Editing a nanobody against a halobacterial MarR-type protein

The target was an HTH marR-type domain-containing protein from Halobacteria, possibly a single domain of it: MSATEPDSEADSPDPNESLTELPPSSKLVYKVIEYEGSMTQEEIAAESRLCARTVRYALGKLEDAGLVTSRVHLEDARQSKYQLAD

The starting binder was a nanobody (VHH) of 122 residues: QVQLVESGGGLVQPGGSLRLSCAASGFTVSDYMMTWVRQAPGKGPEWIADIIGGFPIFRDDSTKGRFTISRDNAKNTLYLQMTSLKPEDTALYYCTAHDFKVPDDEPGPQYRGPGTQVTVSS

Co-folded model of the target and the binder:
Amino acid sequence: MSATEPDSEADSPDPNESLTELPPSSKLVYKVIEYEGSMTQEEIAAESRLCARTVRYALGKLEDAGLVTSRVHLEDARQSKYQLAD
Amino acid sequence: QVQLVESGGGLVQPGGSLRLSCAASGFTVSDYMMTWVRQAPGKGPEWIADIIGGFPIFRDDSTKGRFTISRDNAKNTLYLQMTSLKPEDTALYYCTAHDFKVPDDEPGPQYRGPGTQVTVSS
Repeated sequence: MSATEPDSEADSPDPNESLTELPPSSKLVYKVIEYEGSMTQEEIAAESRLCARTVRYALGKLEDAGLVTSRVHLEDARQSKYQLAD
Repeated sequence: QVQLVESGGGLVQPGGSLRLSCAASGFTVSDYMMTWVRQAPGKGPEWIADIIGGFPIFRDDSTKGRFTISRDNAKNTLYLQMTSLKPEDTALYYCTAHDFKVPDDEPGPQYRGPGTQVTVSS
């Protein structure tokens, strides 16, 4: 939906899959990142108490839905930091 | 012997309030994502809110700000506090439980209750 209705507040479709339609582990990971801020996979696993495999799966779903993005960790380039997408 | 039993529904005037309860047995509510869902006659199920890891997640719609999801782990019970009720909130309200510590390839909730009817009539 391009900007064809300038006064429409809620008519634009969301091009990304919403959090509510994702699996439960993805919902938990999203909320952990929302609460803590930018996090590595290891930090997410510690805070969520999910195993590493589940965290990787959850982050994949979140990235595919456009809800989370990653960037190279400034202090350790072999890791990525994950944060909520704008 | 897993069971979810909803209560607290009833007939209420527009603008009114209700608190729904979902009492769980056979599992611990804090180990699951607990969800409130509603279904109006002739419509599909409508997700309202989850609570997982102590975090509430609401649909971003007209129920946000009017409804509050919470749980009492000591009573093993999930709650939905509803305020400013509108006729469009009329539905069967039920709770579901989803495991969140396994890989997420599995569809649907593991457990569902029979529901409690909420009717908002003007």

The site was mostly helical. Target Pro24 and Leu28 offered a nonpolar surface beside Lys27, Lys31, Val32 and Tyr35, flanked by Leu19 and Thr20 and by a stretch from Arg49 to Tyr57. The nanobody's second binding loop, CDR2, lay against the two lysines and Leu28, CDR1 met Pro24 and Lys27, and CDR3 reached from Pro24 to Tyr57. Numbering runs sequentially along each chain and follows no antibody scheme.

Every structure and binding outcome described here was computed, and none was measured. In each round, a script edited the working design, meaning the best design so far.

Round 1 made D50N and F55R in CDR2. Binder Asp50 had formed a salt bridge with target Lys27, and binder Phe55 had rested against target Leu28, Lys31 and Tyr35. With these edits, predicted binding came out far weaker than for the working design. The variant could not be placed on the target with confidence. Removing a negative charge and adding a positive one beside two lysines was plausibly unfavorable, although the effects of the two edits could not be separated.

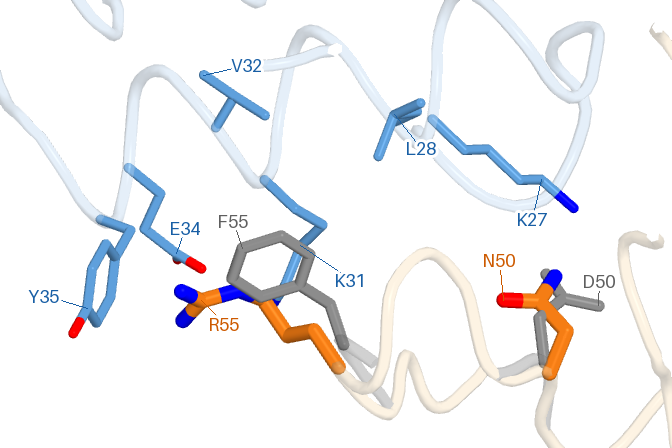
D50N and F55R laid onto the earlier design's pose, with old side chains in gray, new ones in orange and target residues, including Lys27, Leu28, Lys31 and Tyr35, in blue. Each close-up shows one of several predicted models, with close polar atoms joined by dashes; only those that persist from model to model count as bonds in the text.

Round 2 tried I57Y. Binder Ile57, in CDR2, had sat against target Leu19, Lys27 and Lys31. In predicted binding, the advantage went to the working design. No reliable pose emerged for the variant. Lysine has a hydrocarbon stem that can pack with a nonpolar neighbor, and isoleucine may have fitted these stems better than a long, rigid tyrosine.

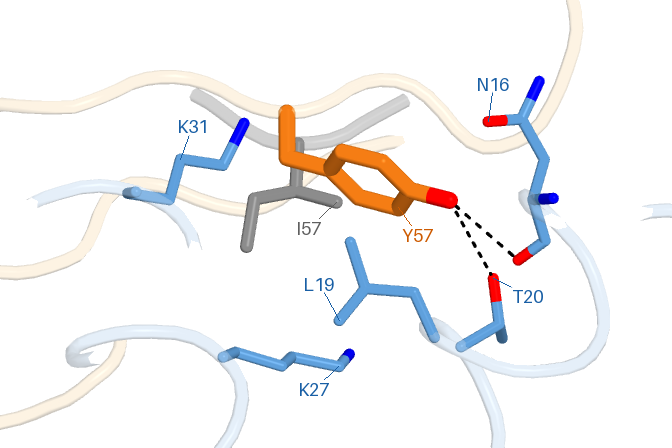
I57Y beside target Leu19, Thr20, Lys27 and Lys31.

Round 3 made K101Q in CDR3, where binder Lys101 had only grazed target Arg49, Leu50 and Thr54. The variant's predicted affinity rose relative to the working design, and the edit was carried forward. Binder Gln101 made a backbone hydrogen bond to target Thr54. Removing a positive charge near target Arg49 may have let the loop settle close enough to form it.

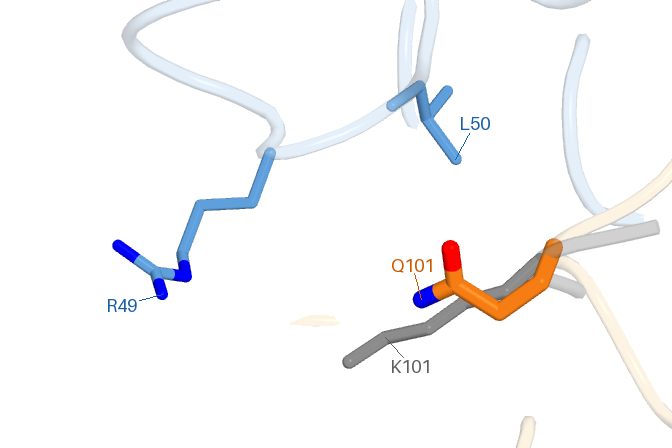
K101Q beside target Arg49 and Leu50.

Round 4 tried G53L in CDR2, where binder Gly53 had been in faint contact with target Leu28. Carrying this edit, the binder was predicted to be severely impaired in relation to the working design. Its position on the target was uncertain. Glycine takes little room and allows backbone angles that other residues resist, and either property could have mattered here.

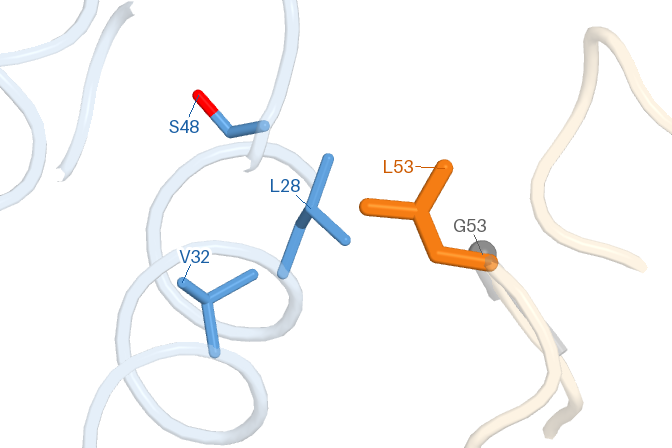
G53L laid onto the earlier design's pose, near target Leu28, Val32 and Ser48.

Round 5 paired H98F with D105Y in CDR3. Binder His98 had brushed target Pro24, and binder Asp105 had hydrogen-bonded to target Tyr57. The prediction made this likely a poorer binder than the working design. The new Phe98 packed against target Pro24, but binder Tyr105 found no stable partner. The lost hydrogen bond may have outweighed the added packing.

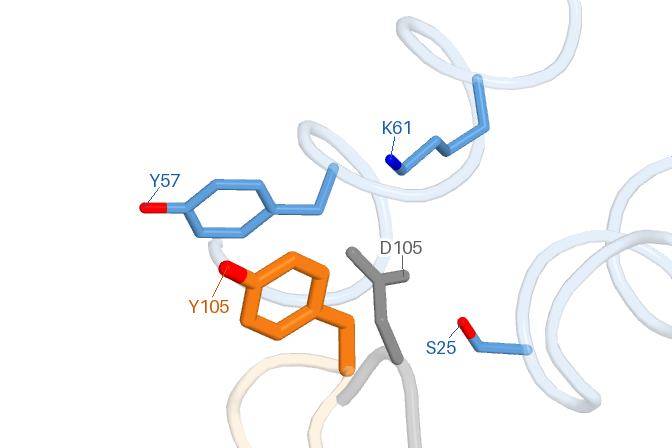
D105Y, with the old binder laid onto the new pose, near target Ser25, Tyr57 and Lys61.

Round 6 made M33Y in CDR1. Binder Met33 had lain against target Pro24 and Lys27. Per the model, binding moved sharply downward from the working design, and no trustworthy pose was found. Methionine can bend to follow a surface, whereas a tyrosine ring may have been too broad and stiff for this spot.

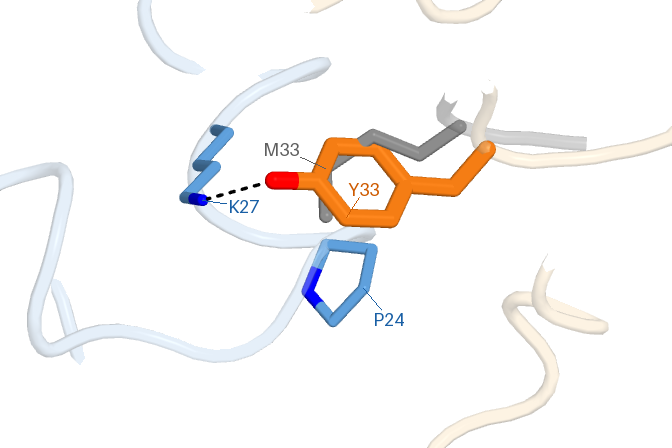
M33Y beside target Pro24 and Lys27.

Round 7 combined H98F and F100L. Binder His98 had lightly touched target Pro24, while binder Phe100 had covered both Pro24 and Leu28. With this pair, computed binding came out far weaker than for the working design. The pose was too uncertain to give contacts. Leucine may have covered the nonpolar patch less well than a ring, but H98F, never tested alone, could also have contributed.

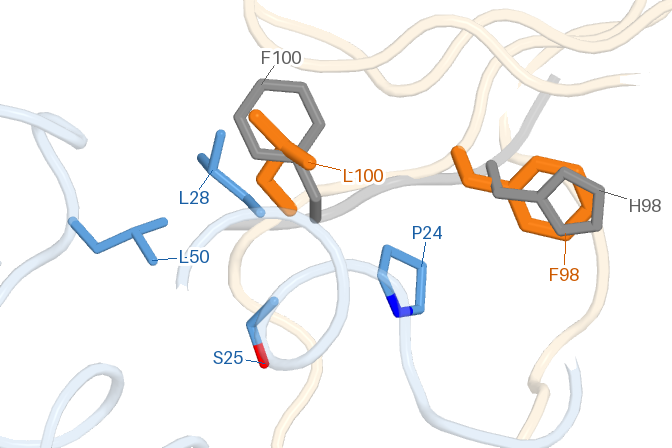
H98F and F100L near target Pro24, Ser25, Leu28 and Leu50.

Round 8 made H98Q, F100Y and V102T. Binder His98 had skimmed target Pro24, binder Phe100 had packed against Pro24 and Leu28, and binder Val102 had just reached target Ser25 and Thr54. The predicted advantage went to the variant, which became the working design. Its Gln98 packed against target Pro24, its Tyr100 kept the old ring's contacts and added target Leu50, and its Thr102 only grazed target Thr54. Fuller coverage of the nonpolar patch was a plausible reason, though no single edit could be credited.

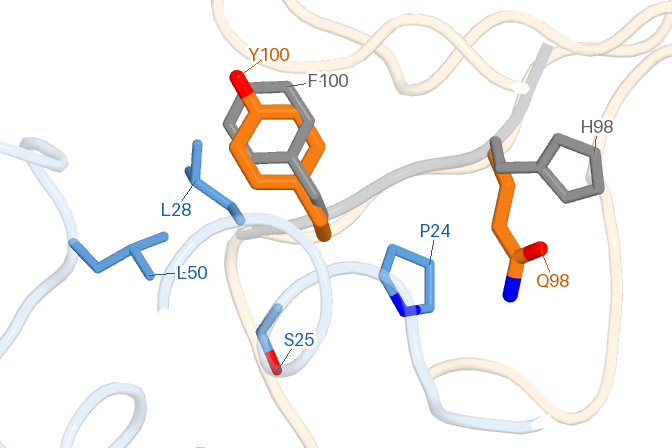
H98Q and F100Y near target Pro24, Ser25, Leu28 and Leu50.

Round 9 paired F55M with P103L. Binder Phe55 had contacted target Leu28, Lys31 and Tyr35, and binder Pro103, in CDR3, had rested on target Thr54 and Tyr57. Predicted affinity fell steeply relative to the working design, and the variant had no dependable pose. Both edits kept nonpolar character but exchanged a ring for a flexible chain, which suggested that shape mattered at one or both positions.

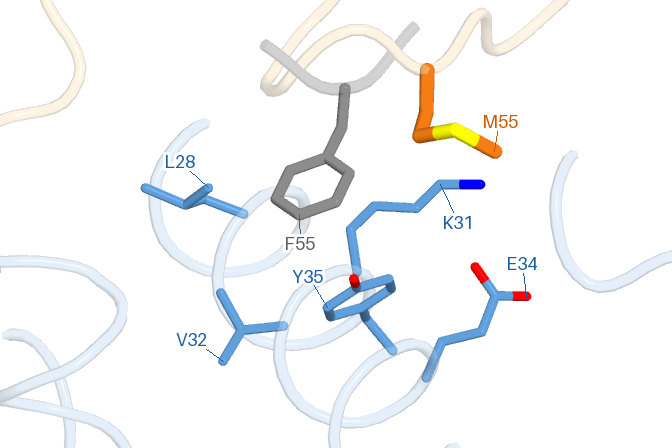
F55M beside target Leu28, Lys31, Val32 and Tyr35.

Round 10 made F55V alone, replacing the binder ring that lay across target Leu28, Lys31 and Tyr35. Carrying it, the binder was greatly impaired in modelled binding compared with the working design. Binder Val55 reached only target Lys31. This single edit showed the importance of the position most directly: a short nonpolar side chain apparently could not span successive helical turns as phenylalanine had.

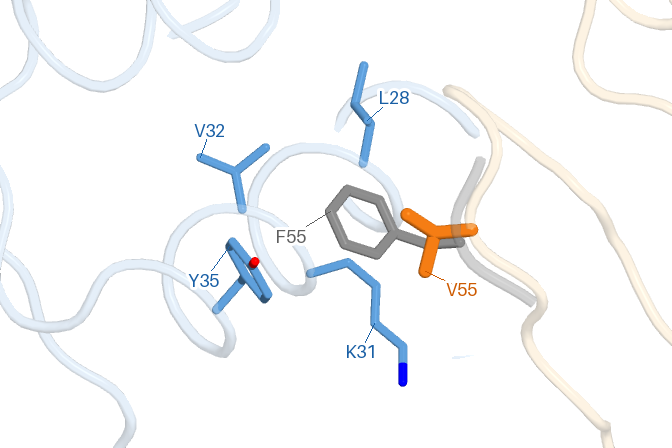
F55V beside target Leu28, Lys31, Val32 and Tyr35.

Round 11 tried D104E in CDR3, where binder Asp104 had made no consistent contact with the target. The variant was predicted to be roughly on par with the working design, and the edit was not kept. Binder Glu104, with the same charge and one more methylene group, packed against target Tyr57. A new contact thus brought no evident gain, perhaps because holding a flexible side chain still has its own cost.

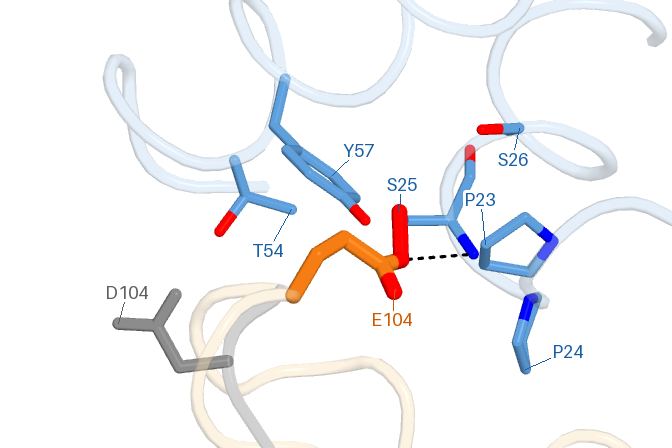
D104E, with the old binder laid onto the new pose, near target Ser25, Thr54 and Tyr57.

Round 12 made E106G and P107G in CDR3. Neither binder Glu106 nor Pro107 had held any lasting contact with the target. Per the model, binding moved upward, and both edits entered the working design. The glycines made no lasting contact either, so contacts did not explain the gain. A more flexible or less negatively charged loop might have positioned its other residues more easily.

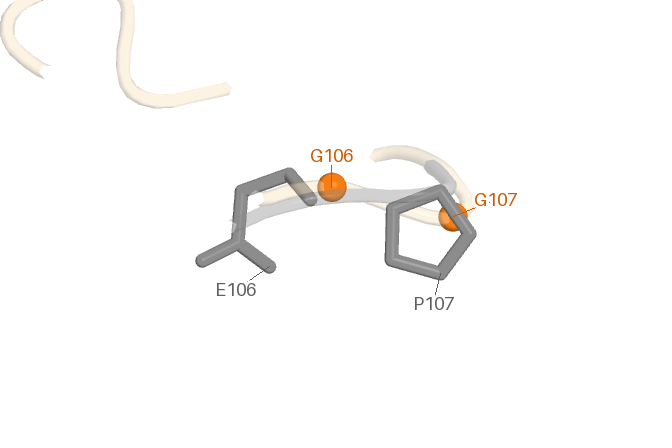
E106G and P107G, with no target residue close enough to be drawn.

Round 13 combined D50Y, F55D and Y100W. Binder Asp50 had paired with target Lys27, binder Phe55 now spanned target Leu28, Lys31, Val32 and Tyr35, and binder Tyr100 had covered target Pro24, Leu28 and Leu50. With these edits, predicted binding came out far weaker than for the working design. No convincing pose remained. Losing the salt-bridging acid, putting a charge on a largely nonpolar surface and enlarging the CDR3 ring were all possible causes.

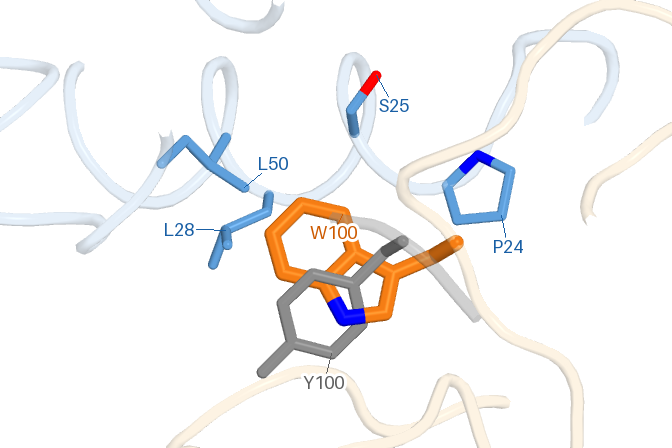
Y100W laid onto the earlier design's pose, near target Pro24, Leu28 and Leu50.

Round 14 made I57Q, Q98I and P103V. Binder Ile57 had touched target Leu19, Lys27 and Lys31, binder Gln98 had met target Pro24, and binder Pro103 now lay on target Arg53 and Tyr57. The working design held a large predicted advantage. In the variant, Gln57 retained only target Lys31, Ile98 still met target Pro24, and Val103 packed against target Tyr57 and made a backbone hydrogen bond to it.

The whole pose also shifted. Binder Ile52 left target Pro24 and gained Lys27 and Lys31, binder Phe55 lost target Leu28, and target Leu50 passed from binder Tyr100 to Gln101. The new contacts apparently did not make up for the disturbed nonpolar packing, and which edit drove the shift was unknown.

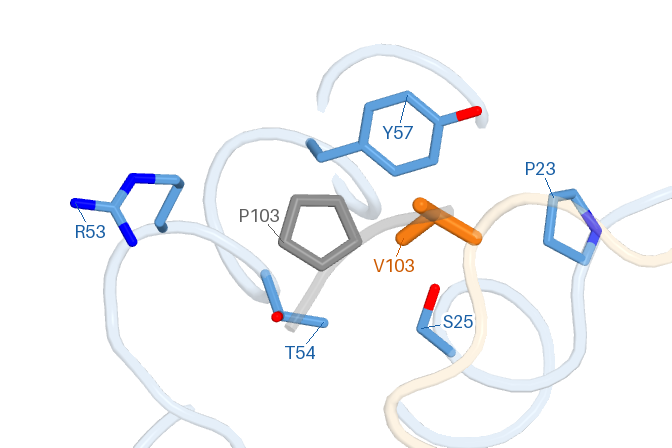
P103V beside target Arg53, Thr54 and Tyr57.

Round 15 applied G53L to the updated working design, in which binder Gly53 still only brushed target Leu28. Predicted affinity fell far below that of the working design. This time the contacts could be read, and binder Leu53 packed against target Leu28, Lys31 and Val32. However, binder Phe55 lost target Leu28 and Tyr35, and binder Ile52 traded target Pro24 for Lys27 and Lys31. Binder Gln101 gained a hydrogen bond to the backbone of target Arg49. The leucine seemed to compete with its own neighbors for the same surface, which would also fit round 4.

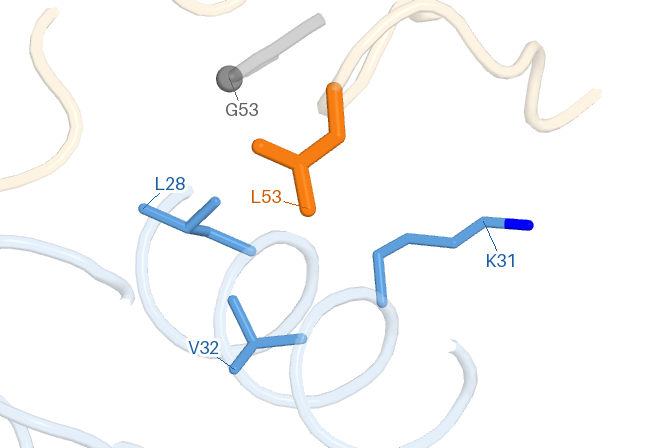
G53L beside target Leu28, Lys31 and Val32.

Round 16 made I57V, F58Y and R59S in CDR2. Binder Ile57 had contacted target Leu19, Lys27 and Lys31, binder Phe58 had grazed target Asn16 and Thr20, and binder Arg59 had leaned on Thr20. Carrying these edits, the binder was impaired in predicted binding relative to the working design. Its Val57 kept only target Lys31, its Tyr58 scarcely reached target Thr20, and its Ser59 had no stable contact. The two shortened side chains probably left this edge of the site less well covered.

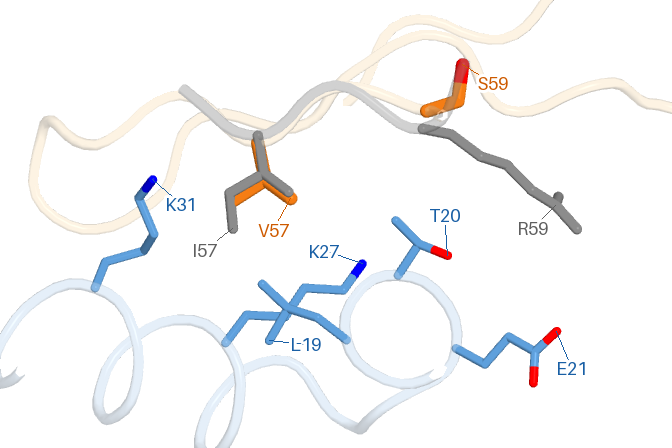
I57V and R59S near target Leu19, Thr20, Lys27 and Lys31.

Round 17 paired I52W with D104W. Binder Ile52, in CDR2, had sat on target Pro24 and Leu28, and binder Asp104 now lightly touched target Tyr57. By the prediction, this was likely a much poorer binder than the working design. It could not be placed reliably. Crowding by tryptophan at the central position 52 seemed the likelier cause, but neither edit was tested alone.

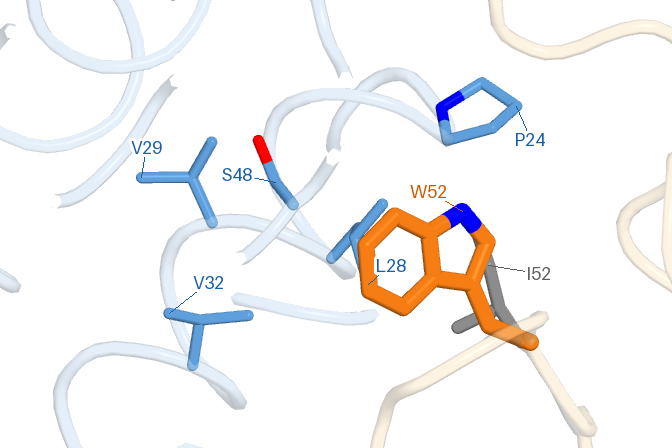
I52W laid onto the earlier design's pose, near target Pro24, Leu28, Val29 and Val32.

Round 18 made Y100I and D104F. Binder Tyr100 had covered target Pro24, Leu28 and Leu50, while binder Asp104 had skimmed target Tyr57. Per the model, binding moved downward from the working design. Binder Ile100 made only glancing contact with target Pro24, Ser25, Leu28 and Leu50, although binder Phe104 packed against target Tyr57. Elsewhere in the binder, Met33 gained target Lys27, Pro103 lost target Arg53, and Gln101 exchanged its hydrogen bond to target Thr54 for one to the backbone of Arg49. As in round 7, an aliphatic side chain at position 100 may have been a poor substitute for a flat ring.

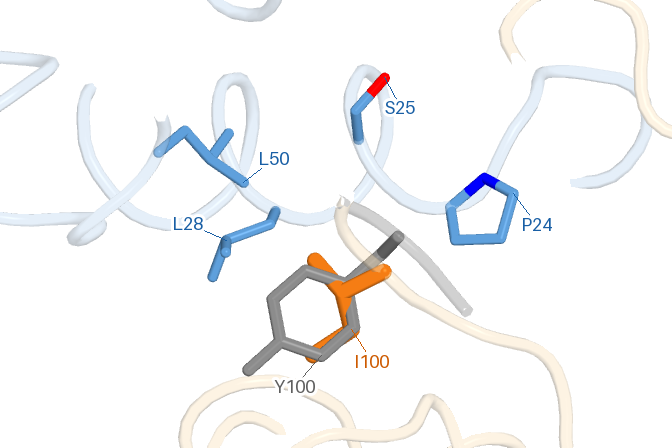
Y100I beside target Pro24, Ser25, Leu28 and Leu50.

Round 19 combined F55D and P56I in CDR2. Binder Phe55 had spanned target Leu28, Lys31, Val32 and Tyr35, and binder Pro56 had just reached Lys31. With these edits, computed binding came out far weaker than for the working design. Binder Asp55 held no steady contact, while binder Ile56 packed against target Leu28 and Lys31. Binder Phe58 moved onto target Lys27 and Lys31, and binder Ile57 lost both lysines and target Leu19. The loop appeared to have slipped along the helix, and nearby positive charge was evidently not enough to anchor an aspartate in place of the ring.

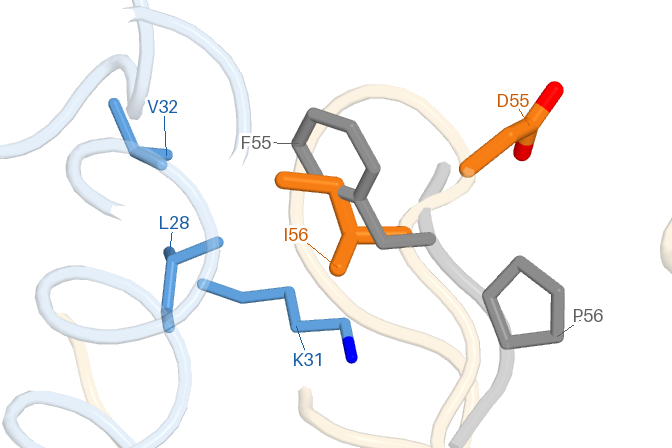
F55D and P56I, with the old binder laid onto the new pose, near target Leu28, Lys31 and Val32.

The best design overall was the one from round 12, carrying H98Q, F100Y, K101Q, V102T, E106G and P107G, all in CDR3. It was predicted to bind far better than the starting nanobody, with moderate confidence in the modelled interface.

Its sequence was: QVQLVESGGGLVQPGGSLRLSCAASGFTVSDYMMTWVRQAPGKGPEWIADIIGGFPIFRDDSTKGRFTISRDNAKNTLYLQMTSLKPEDTALYYCTAQDYQTPDDGGGPQYRGPGTQVTVSS

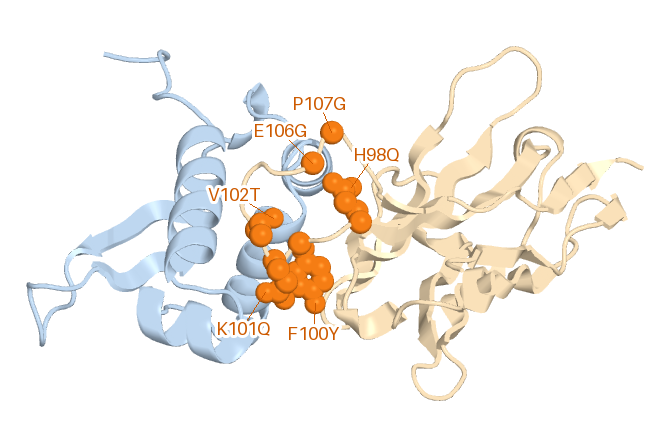
The whole final complex, with the target in pale blue, the binder in pale orange and the side chains that differ from the start as orange spheres.

For this target, the predictions favored a binder that covered target Pro24 and Leu28 and the adjoining helix face with closely fitted side chains. In CDR2, that meant Ile52 on those two residues, Asp50 paired with target Lys27, the Phe55 ring stretching from target Leu28 to Tyr35, and Ile57 against target Leu19 and the two lysines. Binder Gly53 left room for this arrangement, the flexible binder Met33 met target Pro24, and binder Trp47 and Arg59 rested on target Thr20. Single edits supported the choices at binder positions 33, 53, 55 and 57, whereas the evidence for 50 and 52 came only from combined edits. Binder Asp61 remained near the like-charged target Asp14, a possible repulsion that went untested.

In CDR3, the predictions favored neutral glutamine over lysine at 101, near target Arg49 and Thr54. They also favored Gln98, Tyr100 and Thr102 as a group, with the ring covering target Pro24, Leu28 and Leu50, and glycines at 106 and 107 as a pair. Binder Pro103 stayed against target Arg53 and Tyr57. The predictions went against variants that added bulk at binder positions 33, 52 or 53, removed the acid at 50 or 105, replaced Ile57 or Pro103, or gave up the aromatic ring at 55 or 100. New contacts were not favored when they came at the expense of the existing packing on target Pro24 and Leu28.